Q: The target is endoribonuclease YbeY from the Patescibacteria group: MNSLWEKLKNRVLGRKYDLSLFFLPEKEMRRLNSTYRKKDYPANVLSFPLSKTAGEILINSFYKRKVKASTYLFIHSLLHLKGLGHGKRMSETETRMLRAIYPERYEAIMKEFFVSE

The starting nanobody, numbered sequentially along its chain, is: EVQLVESGGGVVQPGGSLRLSCAASGFVRRIKSVYWYRQAAGIERELIASIIVLDIIWYVDSVKGRFTISRDNSENTMYLQMNSLRAEDTGLYYCTAYIRTGRSSLRIGEEYWGQGTLVTVSS

Predicted structure:
């Protein structure tokens, strides 16, 4: 997992980008989502650009052992840090990247997170 | 190996103050996020203060204005200054932190917990 994620990070953000990632309990992700986004449910992932060359990703620890799901959340967050917003460009880029890793499962993985947009 | 050790607990009268410390030992690059929890008898642990991304600080309402969380990366130590203590602040206080220990350009932080330090506020 670490070597795949490091390759993905370097491809999207570059080798010099300083990226920190933490898995946080669901209660903490809920509290953060309420504080930052005014939403009373646990976030799956939160991304914070700290500078032009540094960022932090927080992933709900519910996905810590769900490698395929957490890899999707990681890709999603990398694209946010790169500057992509929600929309067709992000969805297509996510799909291409996830399909390259999981050619048989990428649709099922992404459907798990399709709620709105 | 990184270990967290809390200290500074004790017995204090209502209105008093205590400063809790949580020292990280081992190879620590930077302490990123700091959390303080407390656990009263028969109750689940409650998050009471945190420092997270962008150095944003959060407190639960019951301690706002009385407690101050901080960290000192030069000493690998995290603090909770507790003022105007009340009987309901009695409990076991735990620190936890997400700490970067490697030099990789992607740092997956590890969660570390201390053993707790007891605070007793009694008149």

A: All structures and effects on binding here are computed by a model, not measured.

Q: The binder's Gly109 forms a backbone hydrogen bond with target Leu21. How does G109W compare with the reference, meaning the best design so far?

A: It probably underperforms the reference. The model cannot place the variant reliably, perhaps because tryptophan is too bulky where the two backbones meet.

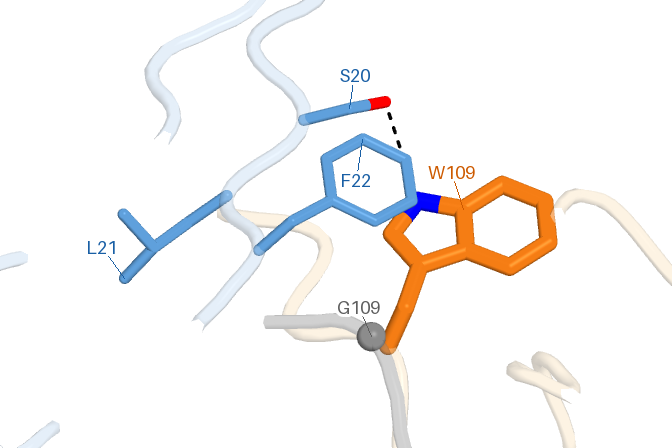
G109W near target Ser20, Leu21 and Phe22, with the old side chain gray, the new one orange and target residues blue. Only one of the repeated predictions is pictured each time, with dashes for its possible hydrogen bonds; the description keeps to bonds found in a majority of the models.

Q: The binder's Lys32 and Tyr98 touch target Phe22. Tyr98 also meets Leu24 and bonds to the Phe23 backbone, while binder Ile108 rests on Leu21 and Phe23. Does binding drop with K32V/Y98V/I108W?

A: Yes, predicted binding drops. No dependable pose emerges, so the cause among the three changes is unclear.

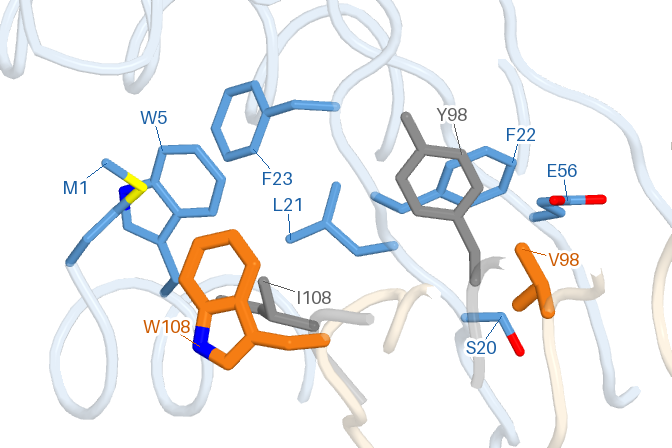
I108W and Y98V near target Trp5, Leu21, Phe22 and Phe23.

Q: Binder Val53 touches target Phe48 and Glu56, and binder Leu54 touches Leu50. Is V53I/L54I a gain, a loss or neutral?

A: Neutral, as modelled. Ile53 meets target Leu50 and Glu56, while Ile54 only grazes Leu50. These similar side chains seem merely to redistribute the packing.

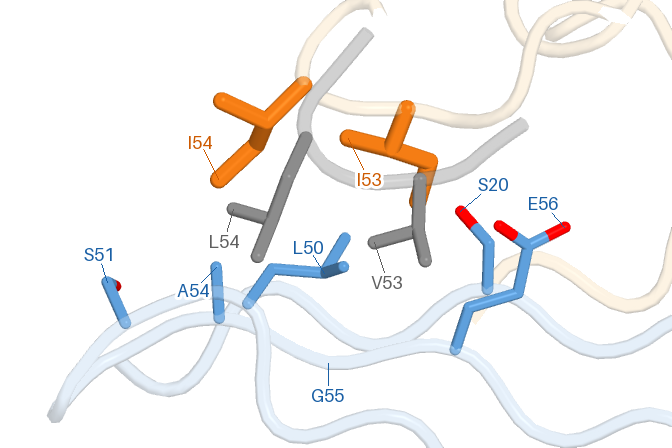
V53I/L54I near target Leu50 and Glu56, with the old binder laid onto the new pose.

Q: Binder Ile56 lies against target Tyr36, and binder Tyr98 contacts Phe22, Leu24 and the Phe23 backbone. What does I56T/Y98F do to the strength of the complex?

A: Nothing notable is predicted. Thr56 still meets Tyr36, and Phe98 keeps only Phe22, suggesting that the tyrosine's hydrogen bond is dispensable here.

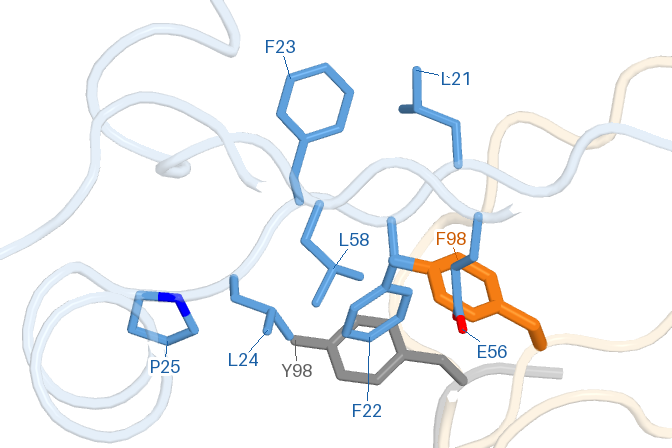
Y98F beside target Phe22, Phe23 and Leu24.

Q: Binder Ser33 brushes target Glu56, and binder Ser50 has no consistent partner. Is S33G/S50R expected to increase affinity?

A: No, a decrease is expected, and the pose is uncertain. Glycine may loosen CDR1 or arginine may crowd the interface, but this trial cannot separate them.

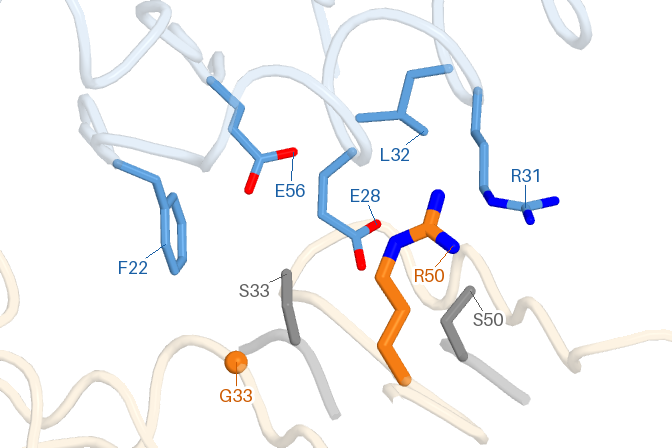
S33G/S50R near target Glu28, Arg31 and Glu56.

Q: Binder Arg100 forms a salt bridge with target Asp18. Is R100Y beneficial, detrimental or neutral?

A: Beneficial in the prediction, so this variant replaces the start as the reference. Tyr100 hydrogen-bonds to target Ser20 and lies against Ser20 and Phe22. Covering that surface may outweigh the lost charge pair.

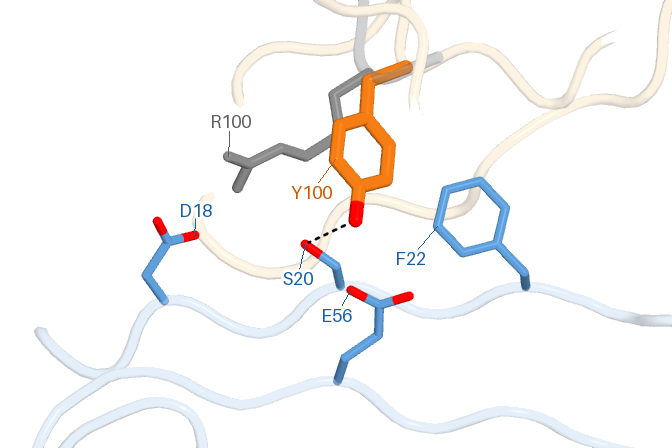
R100Y beside target Asp18, Ser20 and Phe22.

Q: Binder Tyr100 now meets target Ser20 and Phe22. Binder Ser105 bonds to target Lys9 and the Leu19 backbone, and binder Gly109 to the Leu21 backbone. How does Y100R/S105R/G109V compare with the reference?

A: It probably outperforms it by a wide margin, and becomes the new reference. Arg100 regains target Asp18 and bonds to Ser20, though binder Arg107 loses its Asp18 bridge. Arg105 bonds to the target's Lys16 backbone and lies along Tyr17 and Asp18, while Val109 covers Ser20 and Phe22. Both keep their backbone pairing. Since position 100 simply reverts, the advance over the start belongs jointly to S105R and G109V, plausibly through added packing around the paired strands.

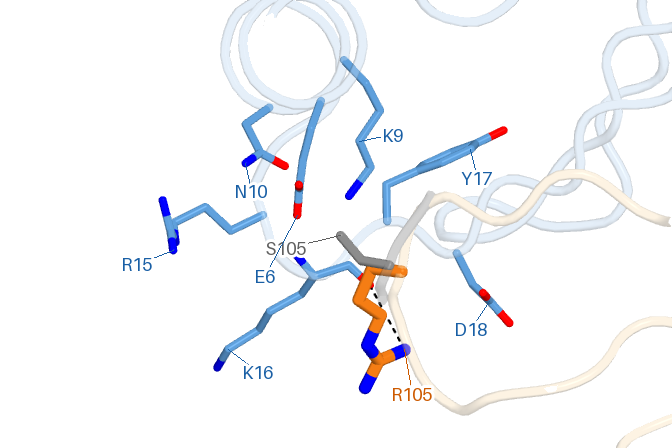
S105R near target Lys9, Lys16, Tyr17 and Asp18.

Q: Binder Val53 now touches target Tyr36 and Phe48, and its backbone bonds to Tyr36. Does binding drop with V53L?

A: No, predicted binding holds steady, and the reference stays. Leu53 keeps the bond and shifts to target Phe22 and Leu58, apparently trading one hydrophobic patch for another.

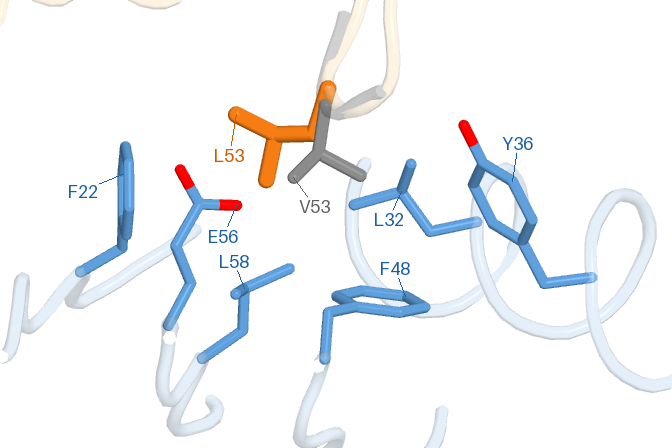
V53L among target Phe22, Tyr36, Phe48 and Leu58.

Q: Binder Ile52 meets target Leu32 and Tyr36, while binder Leu106 nestles among Met1, Trp5, Glu6, Lys9, Leu19 and Phe74. Is I52T/L106I a gain, a loss or neutral?

A: A large predicted loss, with no reliable pose. Isoleucine branches closer to the backbone and may fit leucine's pocket poorly, though I52T could contribute.

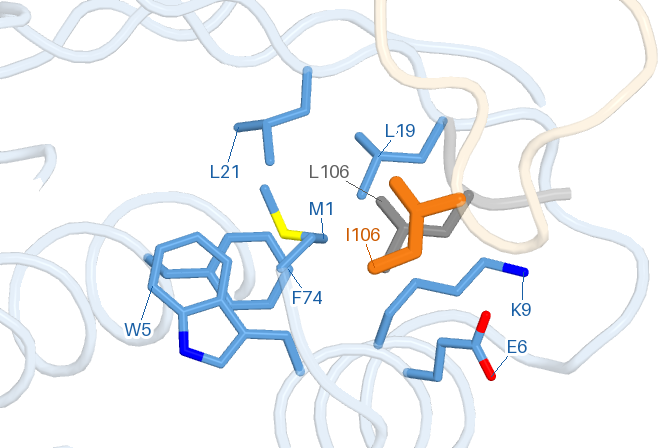
L106I among target Trp5, Leu19 and Phe74.

Q: Binder Arg100 pairs with target Asp18 and bonds to Ser20. What does R100L do to the strength of the complex?

A: Nothing notable in the model, so Arg100 stays. Leu100 hardly reaches Ser20, but binder Arg107 takes over both interactions, which may compensate.

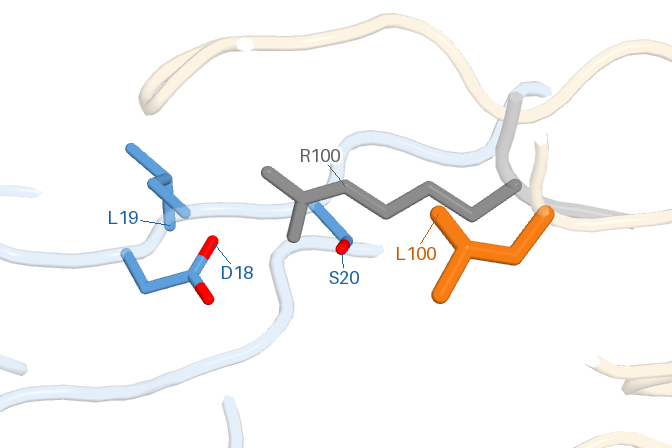
R100L beside target Asp18, Leu19 and Ser20.

Q: Binder Arg100 engages target Asp18 and Ser20, binder Leu106 fills the pocket by Trp5, and binder Arg107 pairs with the Leu19 and Leu21 backbones. Is R100G/L106R/R107S expected to increase affinity?

A: No, a steep decrease is expected, and the binder's placement is unresolved. Burying a charge at 106 is a plausible cause, but is not isolated here.

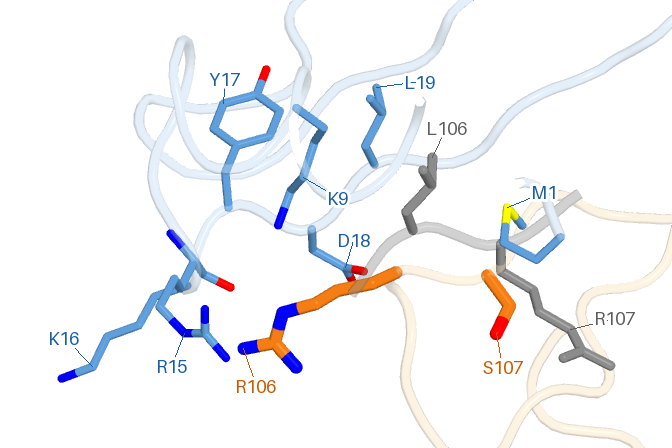
L106R and R107S near target Lys9, Asp18 and Leu19, with the variant laid onto the earlier design's pose.

Q: Binder Val53 contacts target Tyr36 and Phe48, and binder Leu106 reaches Trp5 and Phe74 in its pocket. Is V53L/L106V beneficial, detrimental or neutral?

A: Strongly detrimental, as computed. Leu53 meets target Phe22, Phe48 and Leu58. Val106 keeps its other pocket contacts but loses Trp5 and Phe74. Because V53L alone is neutral, valine's shorter reach is the likely cause.

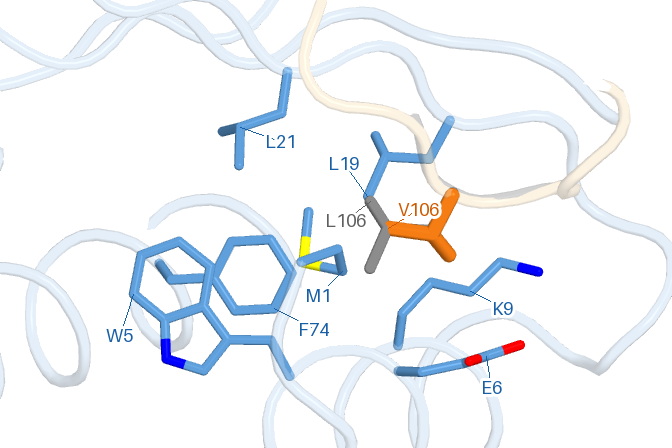
L106V among target Trp5, Lys9, Leu19 and Phe74.

Q: Binder Arg29 has no stable contact, while binder Ile108 touches target Met1, Leu21 and Phe23. How does R29L/I108E compare with the reference?

A: It probably underperforms. Leu29 also lacks a partner. Glu108 keeps Phe23 and forms a salt bridge with target Lys64, which may not repay the lost hydrophobic packing, although neither change is tried alone.

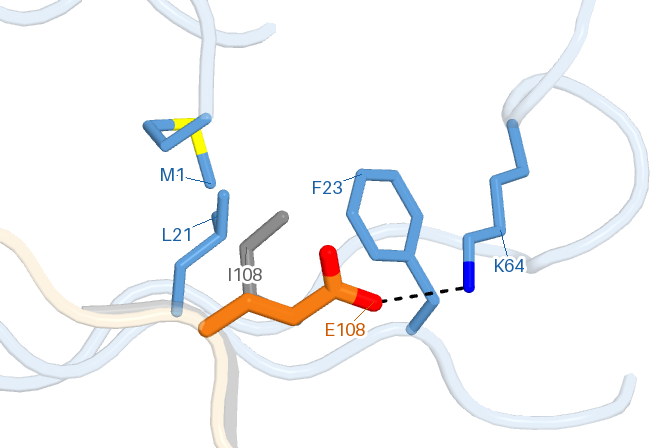
I108E near target Leu21, Phe23 and Lys64.

Q: Binder Trp58 skims target Arg31, binder Arg105 runs along Lys16 to Leu19, and binder Val109 covers Ser20 and Phe22. Does binding drop with W58N/R105S/V109I?

A: Yes, predicted binding drops sharply. Asn58 touches Arg31, and Ile109 retains valine's contacts. Ser105 bonds to target Lys9 and the Arg15 and Leu19 backbones but gives up Lys16, Tyr17 and Asp18. That may matter most, though the other changes cannot be cleared.

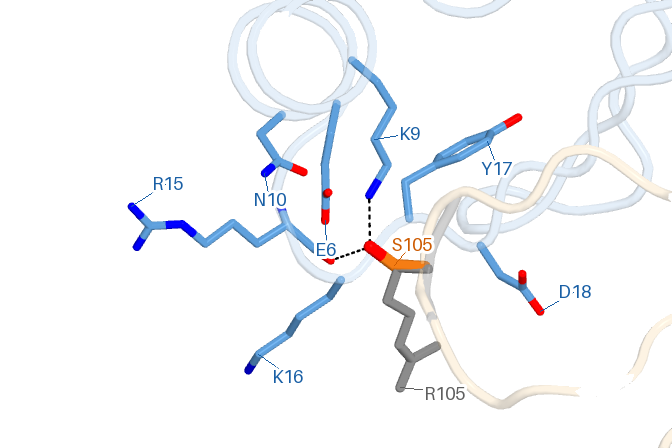
R105S near target Lys9, Arg15, Tyr17 and Asp18.

Q: Binder Arg105 lies against target Tyr17 and Asp18, and binder Ile108 against Met1, Leu21 and Phe23. Is R105D/I108L a gain, a loss or neutral?

A: A large modelled loss, without a trustworthy structure. Asp105 might be repelled by target Asp18, but the altered shape at 108 could also count.

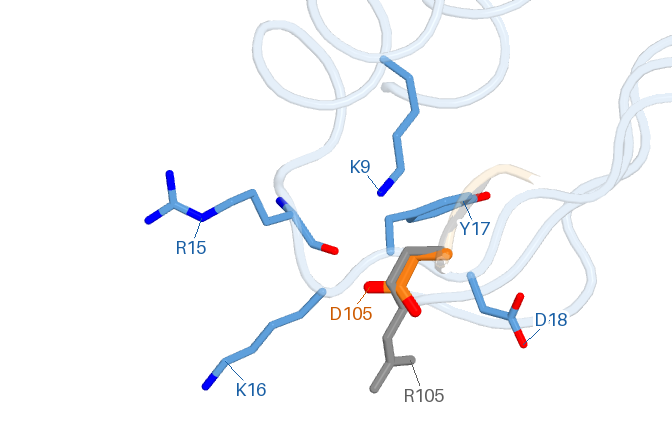
R105D near target Lys16, Tyr17 and Asp18.

Q: Binder Leu106 sits in the pocket that includes target Trp5, Glu6, Leu19 and Phe74. What does L106E alone do to the complex?

A: It is predicted to weaken it greatly, and no clear binding mode remains. A carboxylate presumably pays heavily for leaving water to enter a largely hydrophobic pocket beside Glu6.

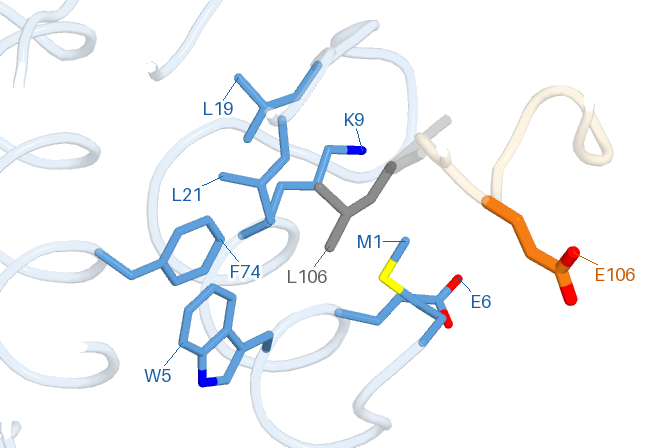
L106E among target Trp5, Glu6, Leu19 and Phe74, with the variant laid onto the earlier design's pose.

Q: Binder Ile52 rests on target Leu32 and Tyr36, while binder Leu54 only brushes Tyr36, Phe48 and Leu50. Is I52D/L54M expected to increase affinity?

A: Yes, a large increase is expected, and this becomes the reference. Asp52 keeps both contacts and hydrogen-bonds to Tyr36, while Met54 settles against Tyr36, Phe48 and Leu50. Binder Val53 exchanges Tyr36 for Phe22. The new bond and methionine's flexible reach may both help, in unknown shares.

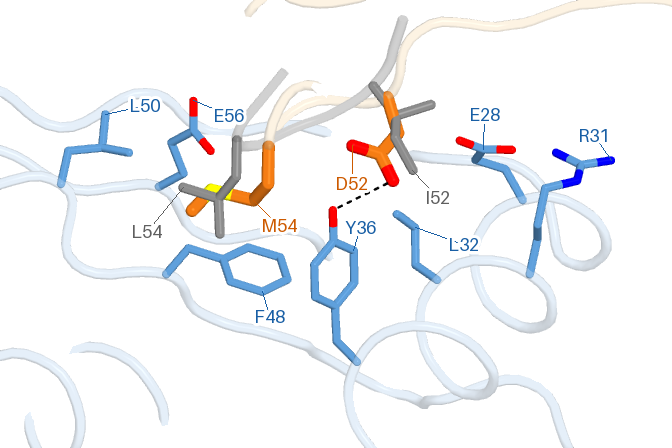
I52D/L54M near target Leu32, Tyr36, Phe48 and Leu50.

Q: Binder Tyr98 touches target Phe22 and Leu24, and binder Val109 covers Ser20 and Phe22. Is Y98R/V109G beneficial, detrimental or neutral?

A: Strongly detrimental in the prediction. Arg98 keeps both partners, but Gly109 retains only the backbone bond to target Leu21, and binder Arg105 loses contacts with Lys16 and Asp18. Removing valine may loosen the loop, though Y98R could share the blame.

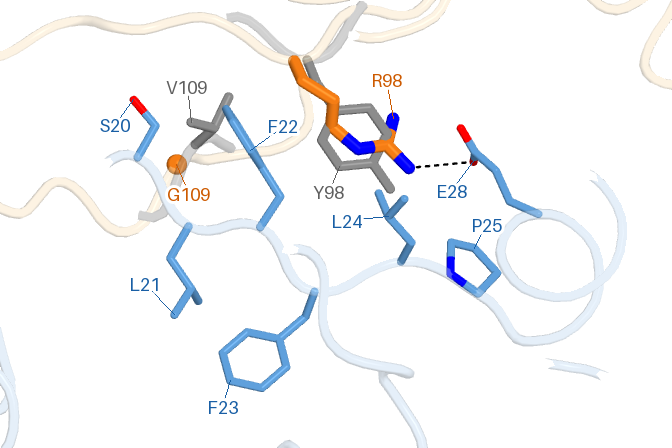
Y98R/V109G near target Ser20, Phe22 and Leu24.

Q: Besides covering those residues, binder Val109 pairs with the backbone of target Leu21. How does V109P compare with the reference?

A: It probably falls far short, and the model finds no convincing pose. Proline lacks an amide hydrogen and constrains the backbone, so it likely disrupts the strand pairing.

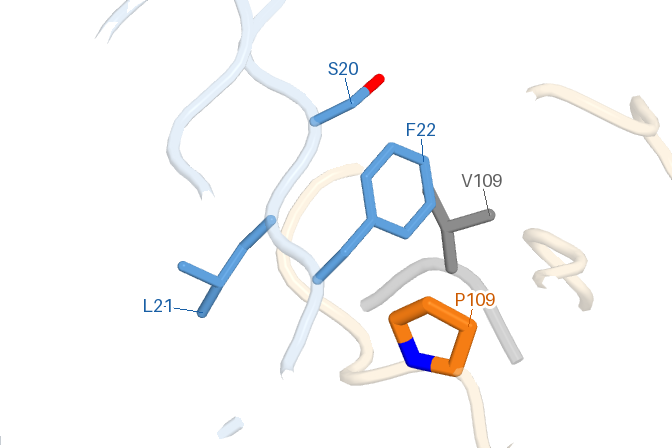
V109P beside target Ser20, Leu21 and Phe22.

Q: Which design ranks best overall?

A: The one carrying I52D/L54M/S105R/G109V, predicted to bind far better than the start: EVQLVESGGGVVQPGGSLRLSCAASGFVRRIKSVYWYRQAAGIERELIASIDVMDIIWYVDSVKGRFTISRDNSENTMYLQMNSLRAEDTGLYYCTAYIRTGRSRLRIVEEYWGQGTLVTVSS

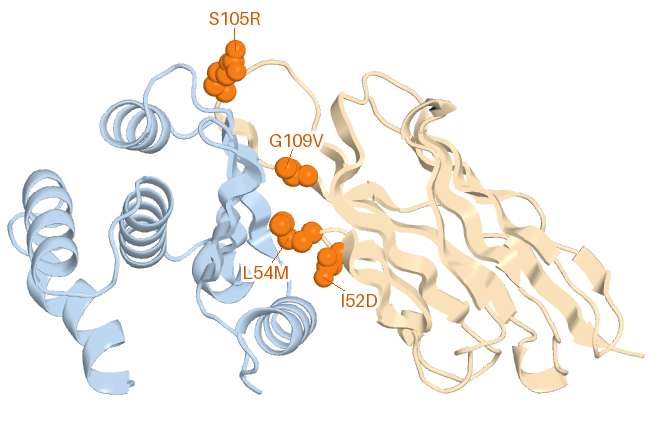
The final complex, with the target pale blue, the binder pale orange and side chains that differ from the start as orange spheres.

Q: What does this target want from a binder?

A: The predictions favor a CDR3 whose backbone at 105, 107 and 109 pairs with target Leu19 and Leu21. Along it, they favor leucine at 106 to reach target Trp5 and Phe74, arginine at 105 along Tyr17 and Asp18, hydrophobic isoleucine at 108, and compact valine at 109 over Ser20 and Phe22.

In CDR2, they favor Asp52 together with Met54, supplying a hydrogen bond to target Tyr36 and packing against Phe48 and Leu50. Binder positions 53, 56 and 100 tolerate some variety, and 98 accepts tyrosine or phenylalanine. Several of these preferences rest on combined changes.

The predictions argue against charge or a shorter side chain at 106, against tryptophan or proline at 109 and, less certainly, against acidic residues at 105 and 108.